# Reshaping a nanobody against a Marivita Hpt domain

The starting design is a 122-residue nanobody that lies across a largely helical face of an Hpt domain-containing protein from Marivita sp.

Target sequence: MAVAAPEYIDPSSLAELRAVLDAEVLLGLMSKFIQDTETGLDTVEQGTSSDMEMAEILHKIAGSAAALGVVRFRQELIAAENALRNGQNTQANELIEGLRSTWNETKNRLNAAL

Starting nanobody: QVQLQESGGGLVQAGGSLRLSCAASGTTSNILLMGWYRQAPGKERELVASIFAGVMPLYADSVKGRFTISRDNAKNTVYLQMNSLKPEDTAVYYCAVVRRPSPNSPRLELYWGQGTQVTVSS

Residues are numbered sequentially along each chain, not by an antibody scheme. In the binder's CDR2 loop, Phe52 sits against target Leu17, Leu29, Ala67 and Leu68, while binder Met56 and Leu58 cover target Gly28, Leu29, Lys32 and Phe33. CDR3 runs along target Ser12, Glu16, Leu17 and Val20, and the binder's framework residue Leu47 meets target Val25.

Every structure and binding outcome here comes from computation, not measurement. Each trial alters the current lead, the best binder design so far.

## Trial 1

Problem: What happens with tyrosine in place of Phe52, lysine in place of Arg100 and leucine in place of Arg107?

Solution: The trio is predicted to be severely damaging, and no reliable pose emerges. Phe52 occupies a hydrophobic patch where a tyrosine hydroxyl may lack a partner. The arginine changes could also matter, since Arg107 rests on target Glu16 and Arg100 grazes target Ala67.

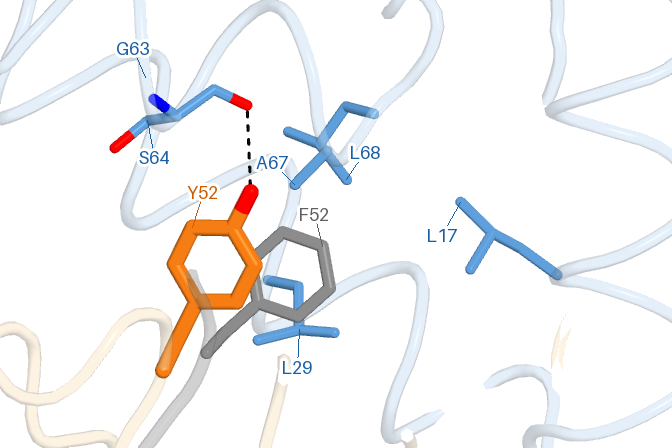
Tyrosine (orange) in place of Phe52 (gray), with target residues including Leu17, Leu29, Ala67 and Leu68 in blue. Dashes in these pictures mark polar contacts in a single prediction; only those that persist from model to model count as bonds in the text.

## Trial 2

Problem: How does the binder fare with arginine in place of Leu32, methionine in place of Phe52 and leucine in place of Pro106?

Solution: It is expected to be a far weaker binder, with no dependable placement. Plausible costs include a charge beside target Ala67, a flexible chain replacing the ring, and the loss of a rigid proline against target Ser12 and Glu16.

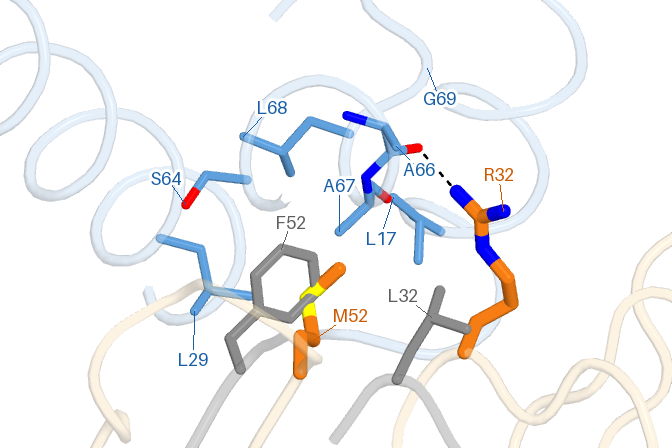
Methionine in place of Phe52 and arginine in place of Leu32, with target Leu17, Leu29, Ala67 and Leu68.

## Trial 3

Problem: What about glutamate in place of Phe52 and tyrosine in place of Arg107?

Solution: The pair is computed to be highly unfavorable, leaving the pose uncertain. Burying a carboxylate among the target's leucines is probably costly, though the change beside target Glu16 may contribute.

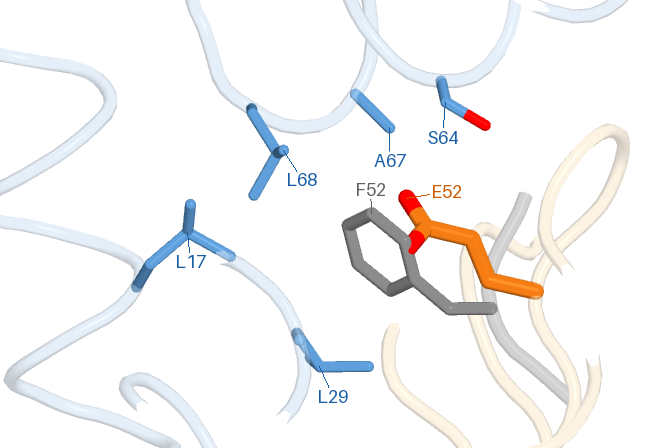
Glutamate in place of Phe52, laid onto the earlier design's pose, with target Leu17, Leu29, Ala67 and Leu68.

## Trial 4

Problem: What does aspartate in place of Met56 do?

Solution: It is predicted to stabilize the complex and enters the current lead. Methionine lay against target Leu29, Lys32 and Phe33; aspartate instead makes a backbone hydrogen bond with target Asp36, despite their like charges. Binder Val55 takes over target Lys32 and Phe33, and binder Ala53 gains a backbone hydrogen bond to target Ser64. This resettling of CDR2 seems to outweigh the repulsion.

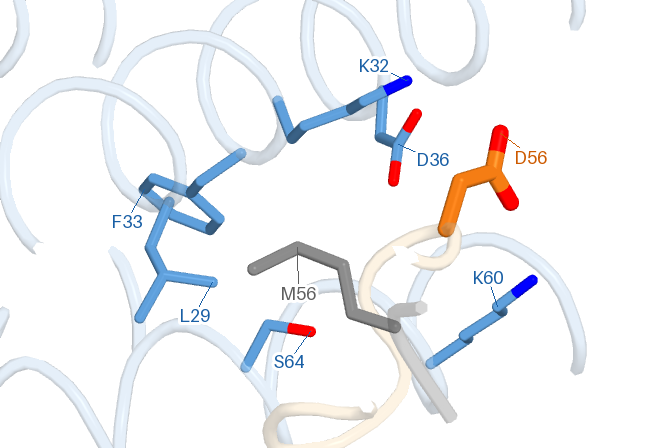
Aspartate in place of Met56, with target Leu29, Lys32, Phe33, Asp36 and Ser64.

## Trial 5

Problem: What follows from tyrosine in place of Leu32, leucine in place of Ala53 and glycine in place of Leu108?

Solution: The set is predicted to destabilize the complex greatly, and no trustworthy pose results. Glycine removes a side chain that covered target Glu16, Leu17 and Val20, while the two larger residues may crowd target Ala67 and Ser64.

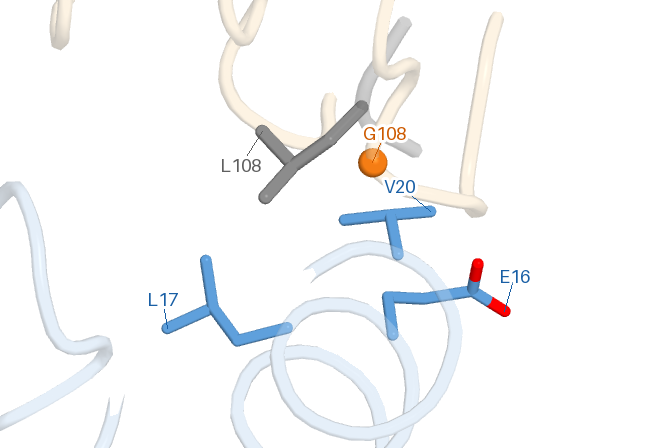
Glycine in place of Leu108, with target Glu16, Leu17 and Val20.

## Trial 6

Problem: How does CDR3 take glycine in place of Pro106 and threonine in place of Leu110?

Solution: The combination is computed to be strongly unfavorable. Packing by position 106 on target Ser12 and Ser13, and by position 110 on target Val20, fades to a graze. Binder Val98 also leaves that valine. A new backbone hydrogen bond from binder Gly54 to target Ser64 apparently cannot repay the lost packing.

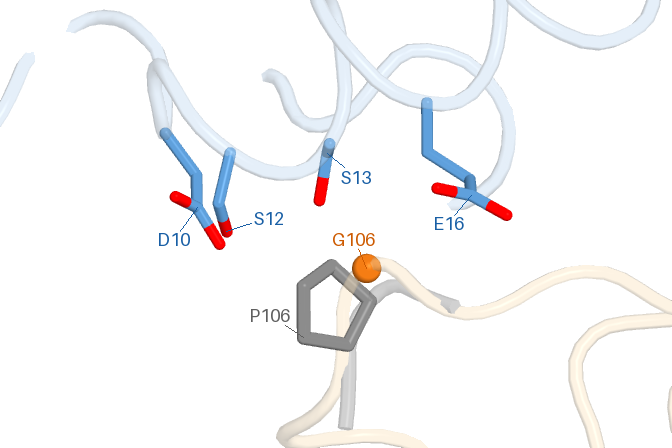
Glycine in place of Pro106, with target Ser12, Ser13 and Glu16.

## Trial 7

Problem: What comes of valine in place of Leu33, alanine in place of Leu108 and tyrosine in place of Glu109?

Solution: A much weaker binder is expected. Ala108 loses target Leu17 and Val20, plus the backbone hydrogen bond to target Glu16, while position 109 still has no steady contact. These losses probably outweigh the gains, which include Val33 reaching target Leu29 and a salt bridge from binder Arg107 to target Glu16.

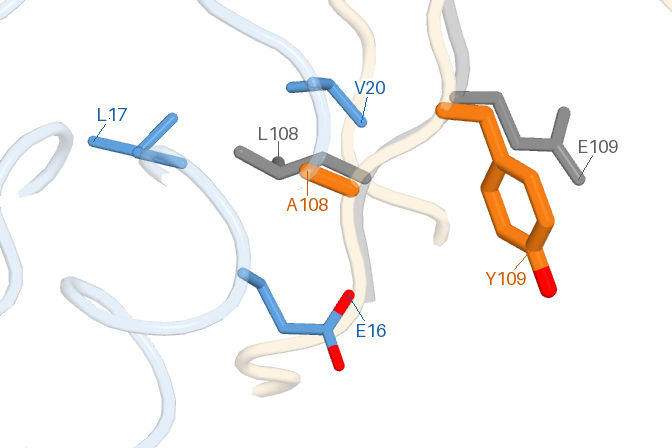
Alanine in place of Leu108 and tyrosine in place of Glu109, with target Glu16, Leu17 and Val20.

## Trial 8

Problem: What is the effect of leucine in place of Phe52?

Solution: The change is predicted to be damaging. Leucine keeps target Ala67 and Leu68 but loses target Leu17 and Leu29, and binder Ala53 drops its bond to target Ser64. Binder Leu33 picks up target Leu29, yet the patch seems underfilled in this setting.

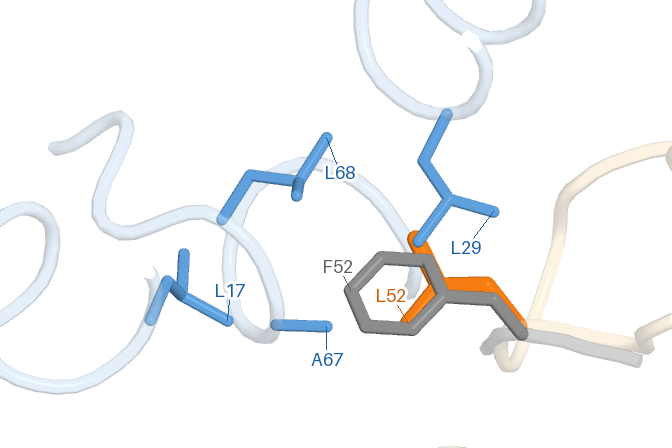
Leucine in place of Phe52, with target Leu17, Leu29, Ala67 and Leu68.

## Trial 9

Problem: How do valine in place of Leu33 and leucine in place of Val55 perform?

Solution: Together they are computed to be very unfavorable. Leu55 keeps target Lys32 and Phe33 and adds Ser64, but position 33 loses its faint touch on target Leu21 and Leu29, and binder Phe52 loses target Leu17. These small shifts do not explain so large a drop.

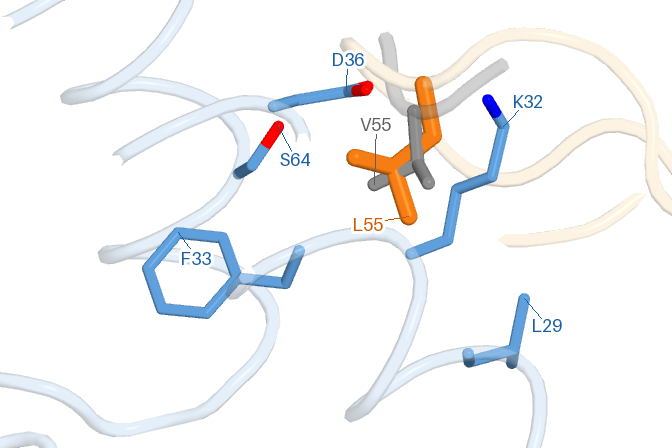
Leucine in place of Val55, with target Lys32, Phe33 and Ser64.

## Trial 10

Problem: What happens with lysine in place of Gly54 and leucine in place of Val55?

Solution: The pair is predicted to be advantageous, and both join Asp56 in the current lead. Where glycine only skimmed the surface, Lys54 lies against target Lys60 and Gly63. Leu55 extends its position's packing to target Leu29 and Ser64. Both form backbone hydrogen bonds to that serine, replacing the one from binder Ala53. Broader coverage is the likely benefit, though neither change can be credited alone.

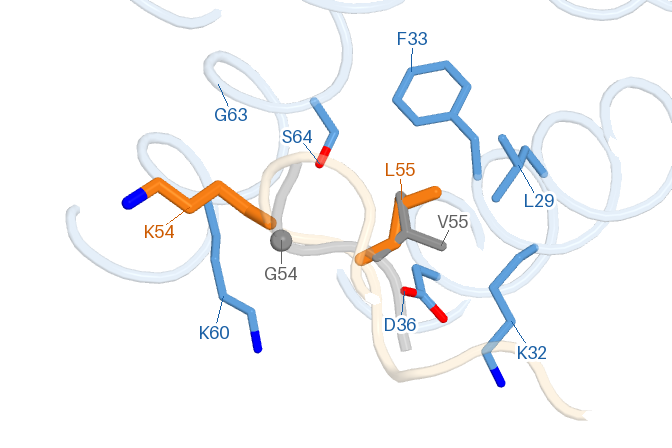
Leucine in place of Val55 and lysine in place of Gly54, with target Leu29, Lys60, Gly63 and Ser64.

## Trial 11

Problem: What about leucine in place of Phe52 with glutamate in place of Arg107?

Solution: This is expected to be a weaker binder. Position 52 loses target Leu17, and binder Lys54 loses target Gly63 and its bond to target Ser64. Glu107 still touches target Glu16, where pairing two acids may add a penalty.

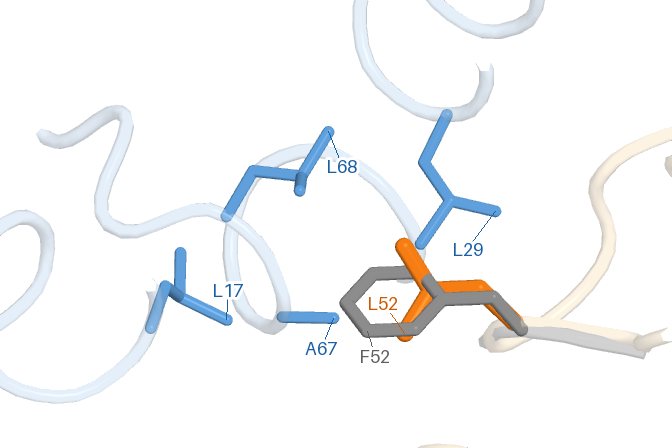
Leucine in place of Phe52, with target Leu17, Leu29, Ala67 and Leu68.

## Trial 12

Problem: How does CDR2 respond to alanine in place of Asp56 and tryptophan in place of Leu58?

Solution: The changes are predicted to destabilize the complex sharply. Ala56 gives up the backbone hydrogen bond and packing with target Asp36, and Trp58 trades target Leu29 for Val25. Binder Leu110 also loses target Val20, suggesting that the disturbance spreads to CDR3.

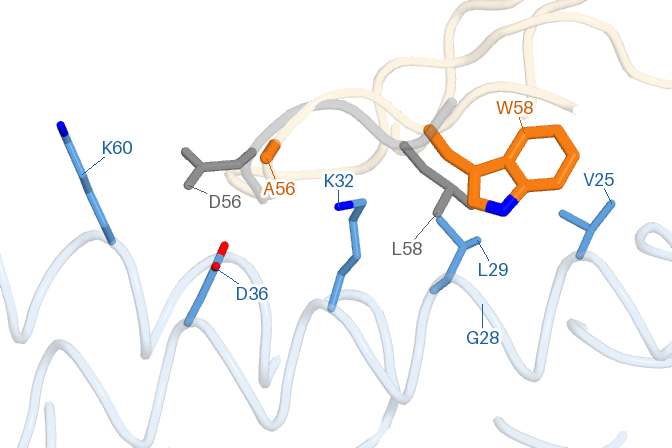
Tryptophan in place of Leu58 and alanine in place of Asp56, with target Val25, Gly28, Leu29 and Asp36.

## Trial 13

Problem: What results from leucine in place of Phe52, glutamate in place of Lys54 and glycine in place of Pro106?

Solution: The set is predicted to be heavily damaging. Leu52 loses target Leu17, Glu54 keeps target Lys60 but loses Gly63, and Gly106 leaves target Ser12 and Ser13, only brushing Glu16. As in trial 6, glycine may loosen a stretch that proline held in shape.

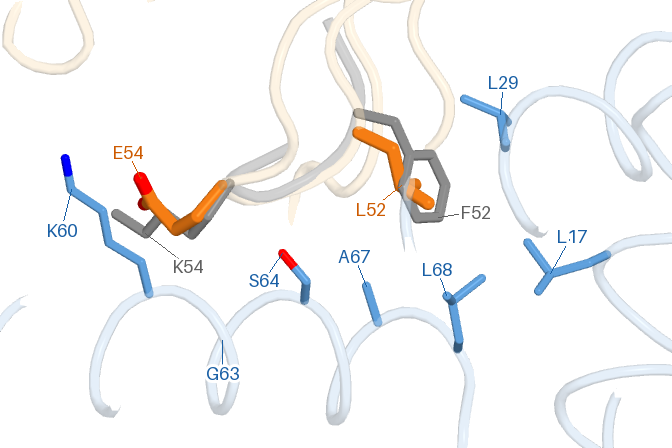
Leucine in place of Phe52 and glutamate in place of Lys54, with target Leu17, Lys60, Gly63 and Ser64.

## Trial 14

Problem: What do valine in place of Leu33, leucine in place of Phe52 and leucine in place of Pro57 do together?

Solution: They are computed to be favorable, and all three pass into the current lead. Leu52 leaves target Leu17 and Leu29 to sit on Ser64, Ala67 and Leu68, while Val33 takes up target Leu29. Binder Leu55 reaches target Lys60 and Ile61, and binder Asp56 meets target Phe33, although binder Lys54 loses its contacts. Leu57, like the proline, hardly meets the target, so its role may be to let the loop repack.

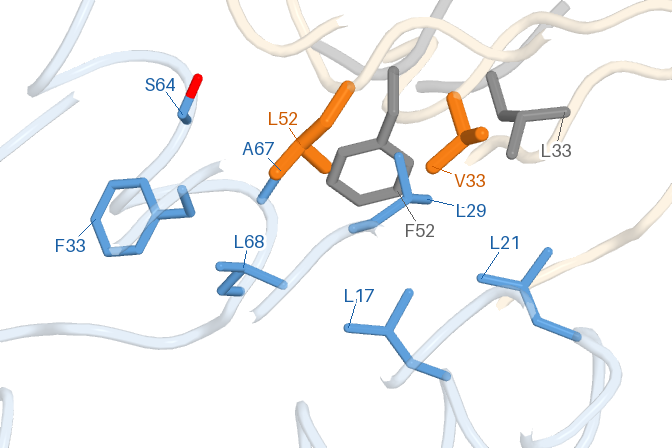
Leucine in place of Phe52 and valine in place of Leu33, with target Leu29, Ser64, Ala67 and Leu68.

## Trial 15

Problem: What if phenylalanine returns in place of Leu52?

Solution: The reversal is predicted to be severely damaging, and the binder can no longer be placed with confidence. The repacked loop may leave too little room for a ring against target Ser64, Ala67 and Leu68. Set beside trial 8, this suggests that the preferred side chain depends on its neighbors.

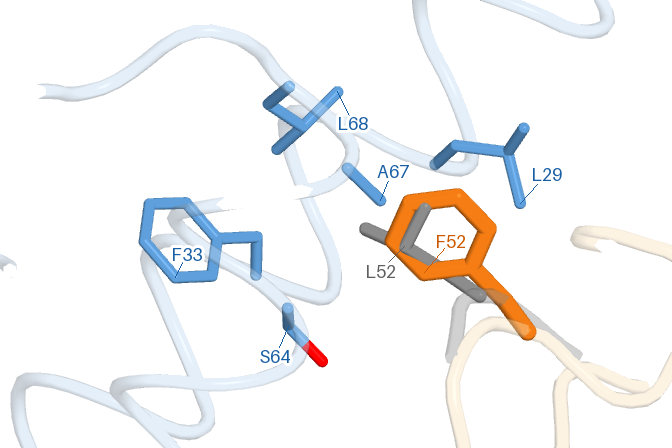
Phenylalanine in place of Leu52, with target Ser64, Ala67 and Leu68.

## Trial 16

Problem: How does tyrosine in place of Arg100 fare?

Solution: It is computed to be highly unfavorable, with no reliable pose. Arg100 only skims target Ser13, Ala66 and Ala67, so its contacts do not explain the result. It may help shape CDR3.

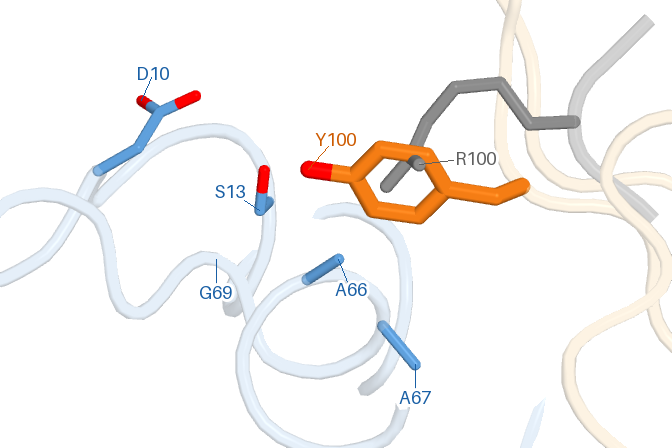
Tyrosine in place of Arg100, laid onto the earlier design's pose, with target Ser13, Ala66 and Ala67.

## Trial 17

Problem: What happens with tryptophan in place of both Leu52 and Val98?

Solution: The variant is expected to be a far weaker binder, and its placement is uncertain. Leu52 already fits against target Ser64, Ala67 and Leu68, and Val98 against target Val20 and Leu21, so the large rings may overfill either site.

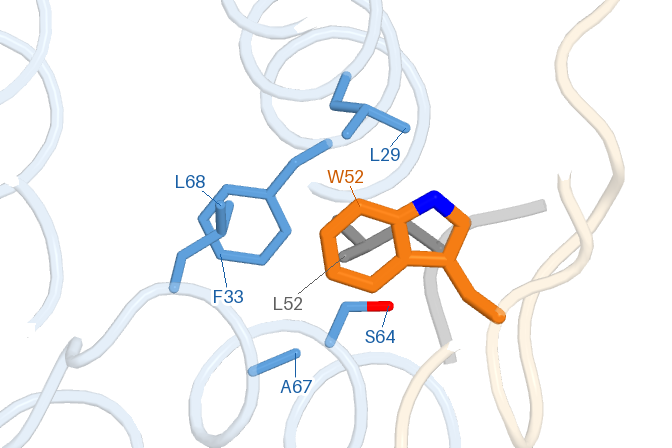
Tryptophan in place of Leu52, with target Leu29, Ser64, Ala67 and Leu68.

## What this target wants

The best design comes from trial 14 and is predicted to be a far stronger binder than the start. It carries Val33, Leu52, Lys54, Leu55, Asp56 and Leu57.

Final nanobody: QVQLQESGGGLVQAGGSLRLSCAASGTTSNILVMGWYRQAPGKERELVASILAKLDLLYADSVKGRFTISRDNAKNTVYLQMNSLKPEDTAVYYCAVVRRPSPNSPRLELYWGQGTQVTVSS

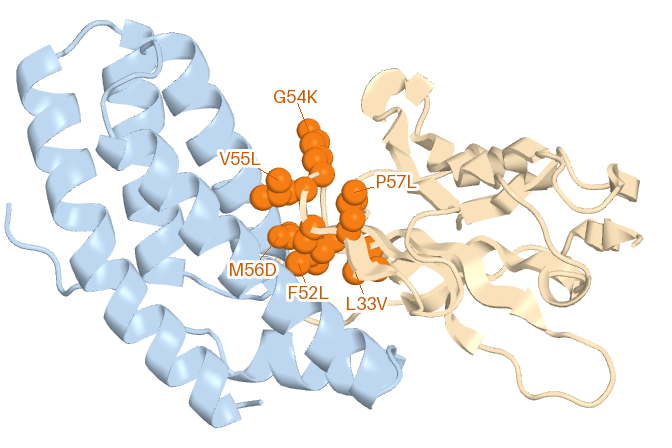
The final complex, with the target pale blue, the binder pale orange and side chains that differ from the start as orange spheres.

The predictions favor fitted hydrophobic packing in two areas. Around CDR2, binder position 52 needs a nonpolar side chain on target Ala67 and Leu68: phenylalanine in the earlier designs, leucine once Val33 and Leu57 accompany it. Binder Val33 and Leu58 then cover target Leu29, and binder Leu55 reaches target Lys60 and Ile61. Aspartate is favored over methionine at binder position 56, where it ends up hydrogen bonding to target Ser64 despite the nearby target Asp36.

In CDR3, the predictions favor keeping Pro106 against target Ser12 and Glu16, and the aliphatic Val98, Leu108 and Leu110 around target Val20, along with Leu108's backbone hydrogen bond to target Glu16.

They disfavor tyrosine at binder position 100. They also disfavor, though only on the evidence of combined changes, shrinking binder positions 106, 108 and 110, adding polarity at 52, and placing tryptophan at 52, 58 or 98.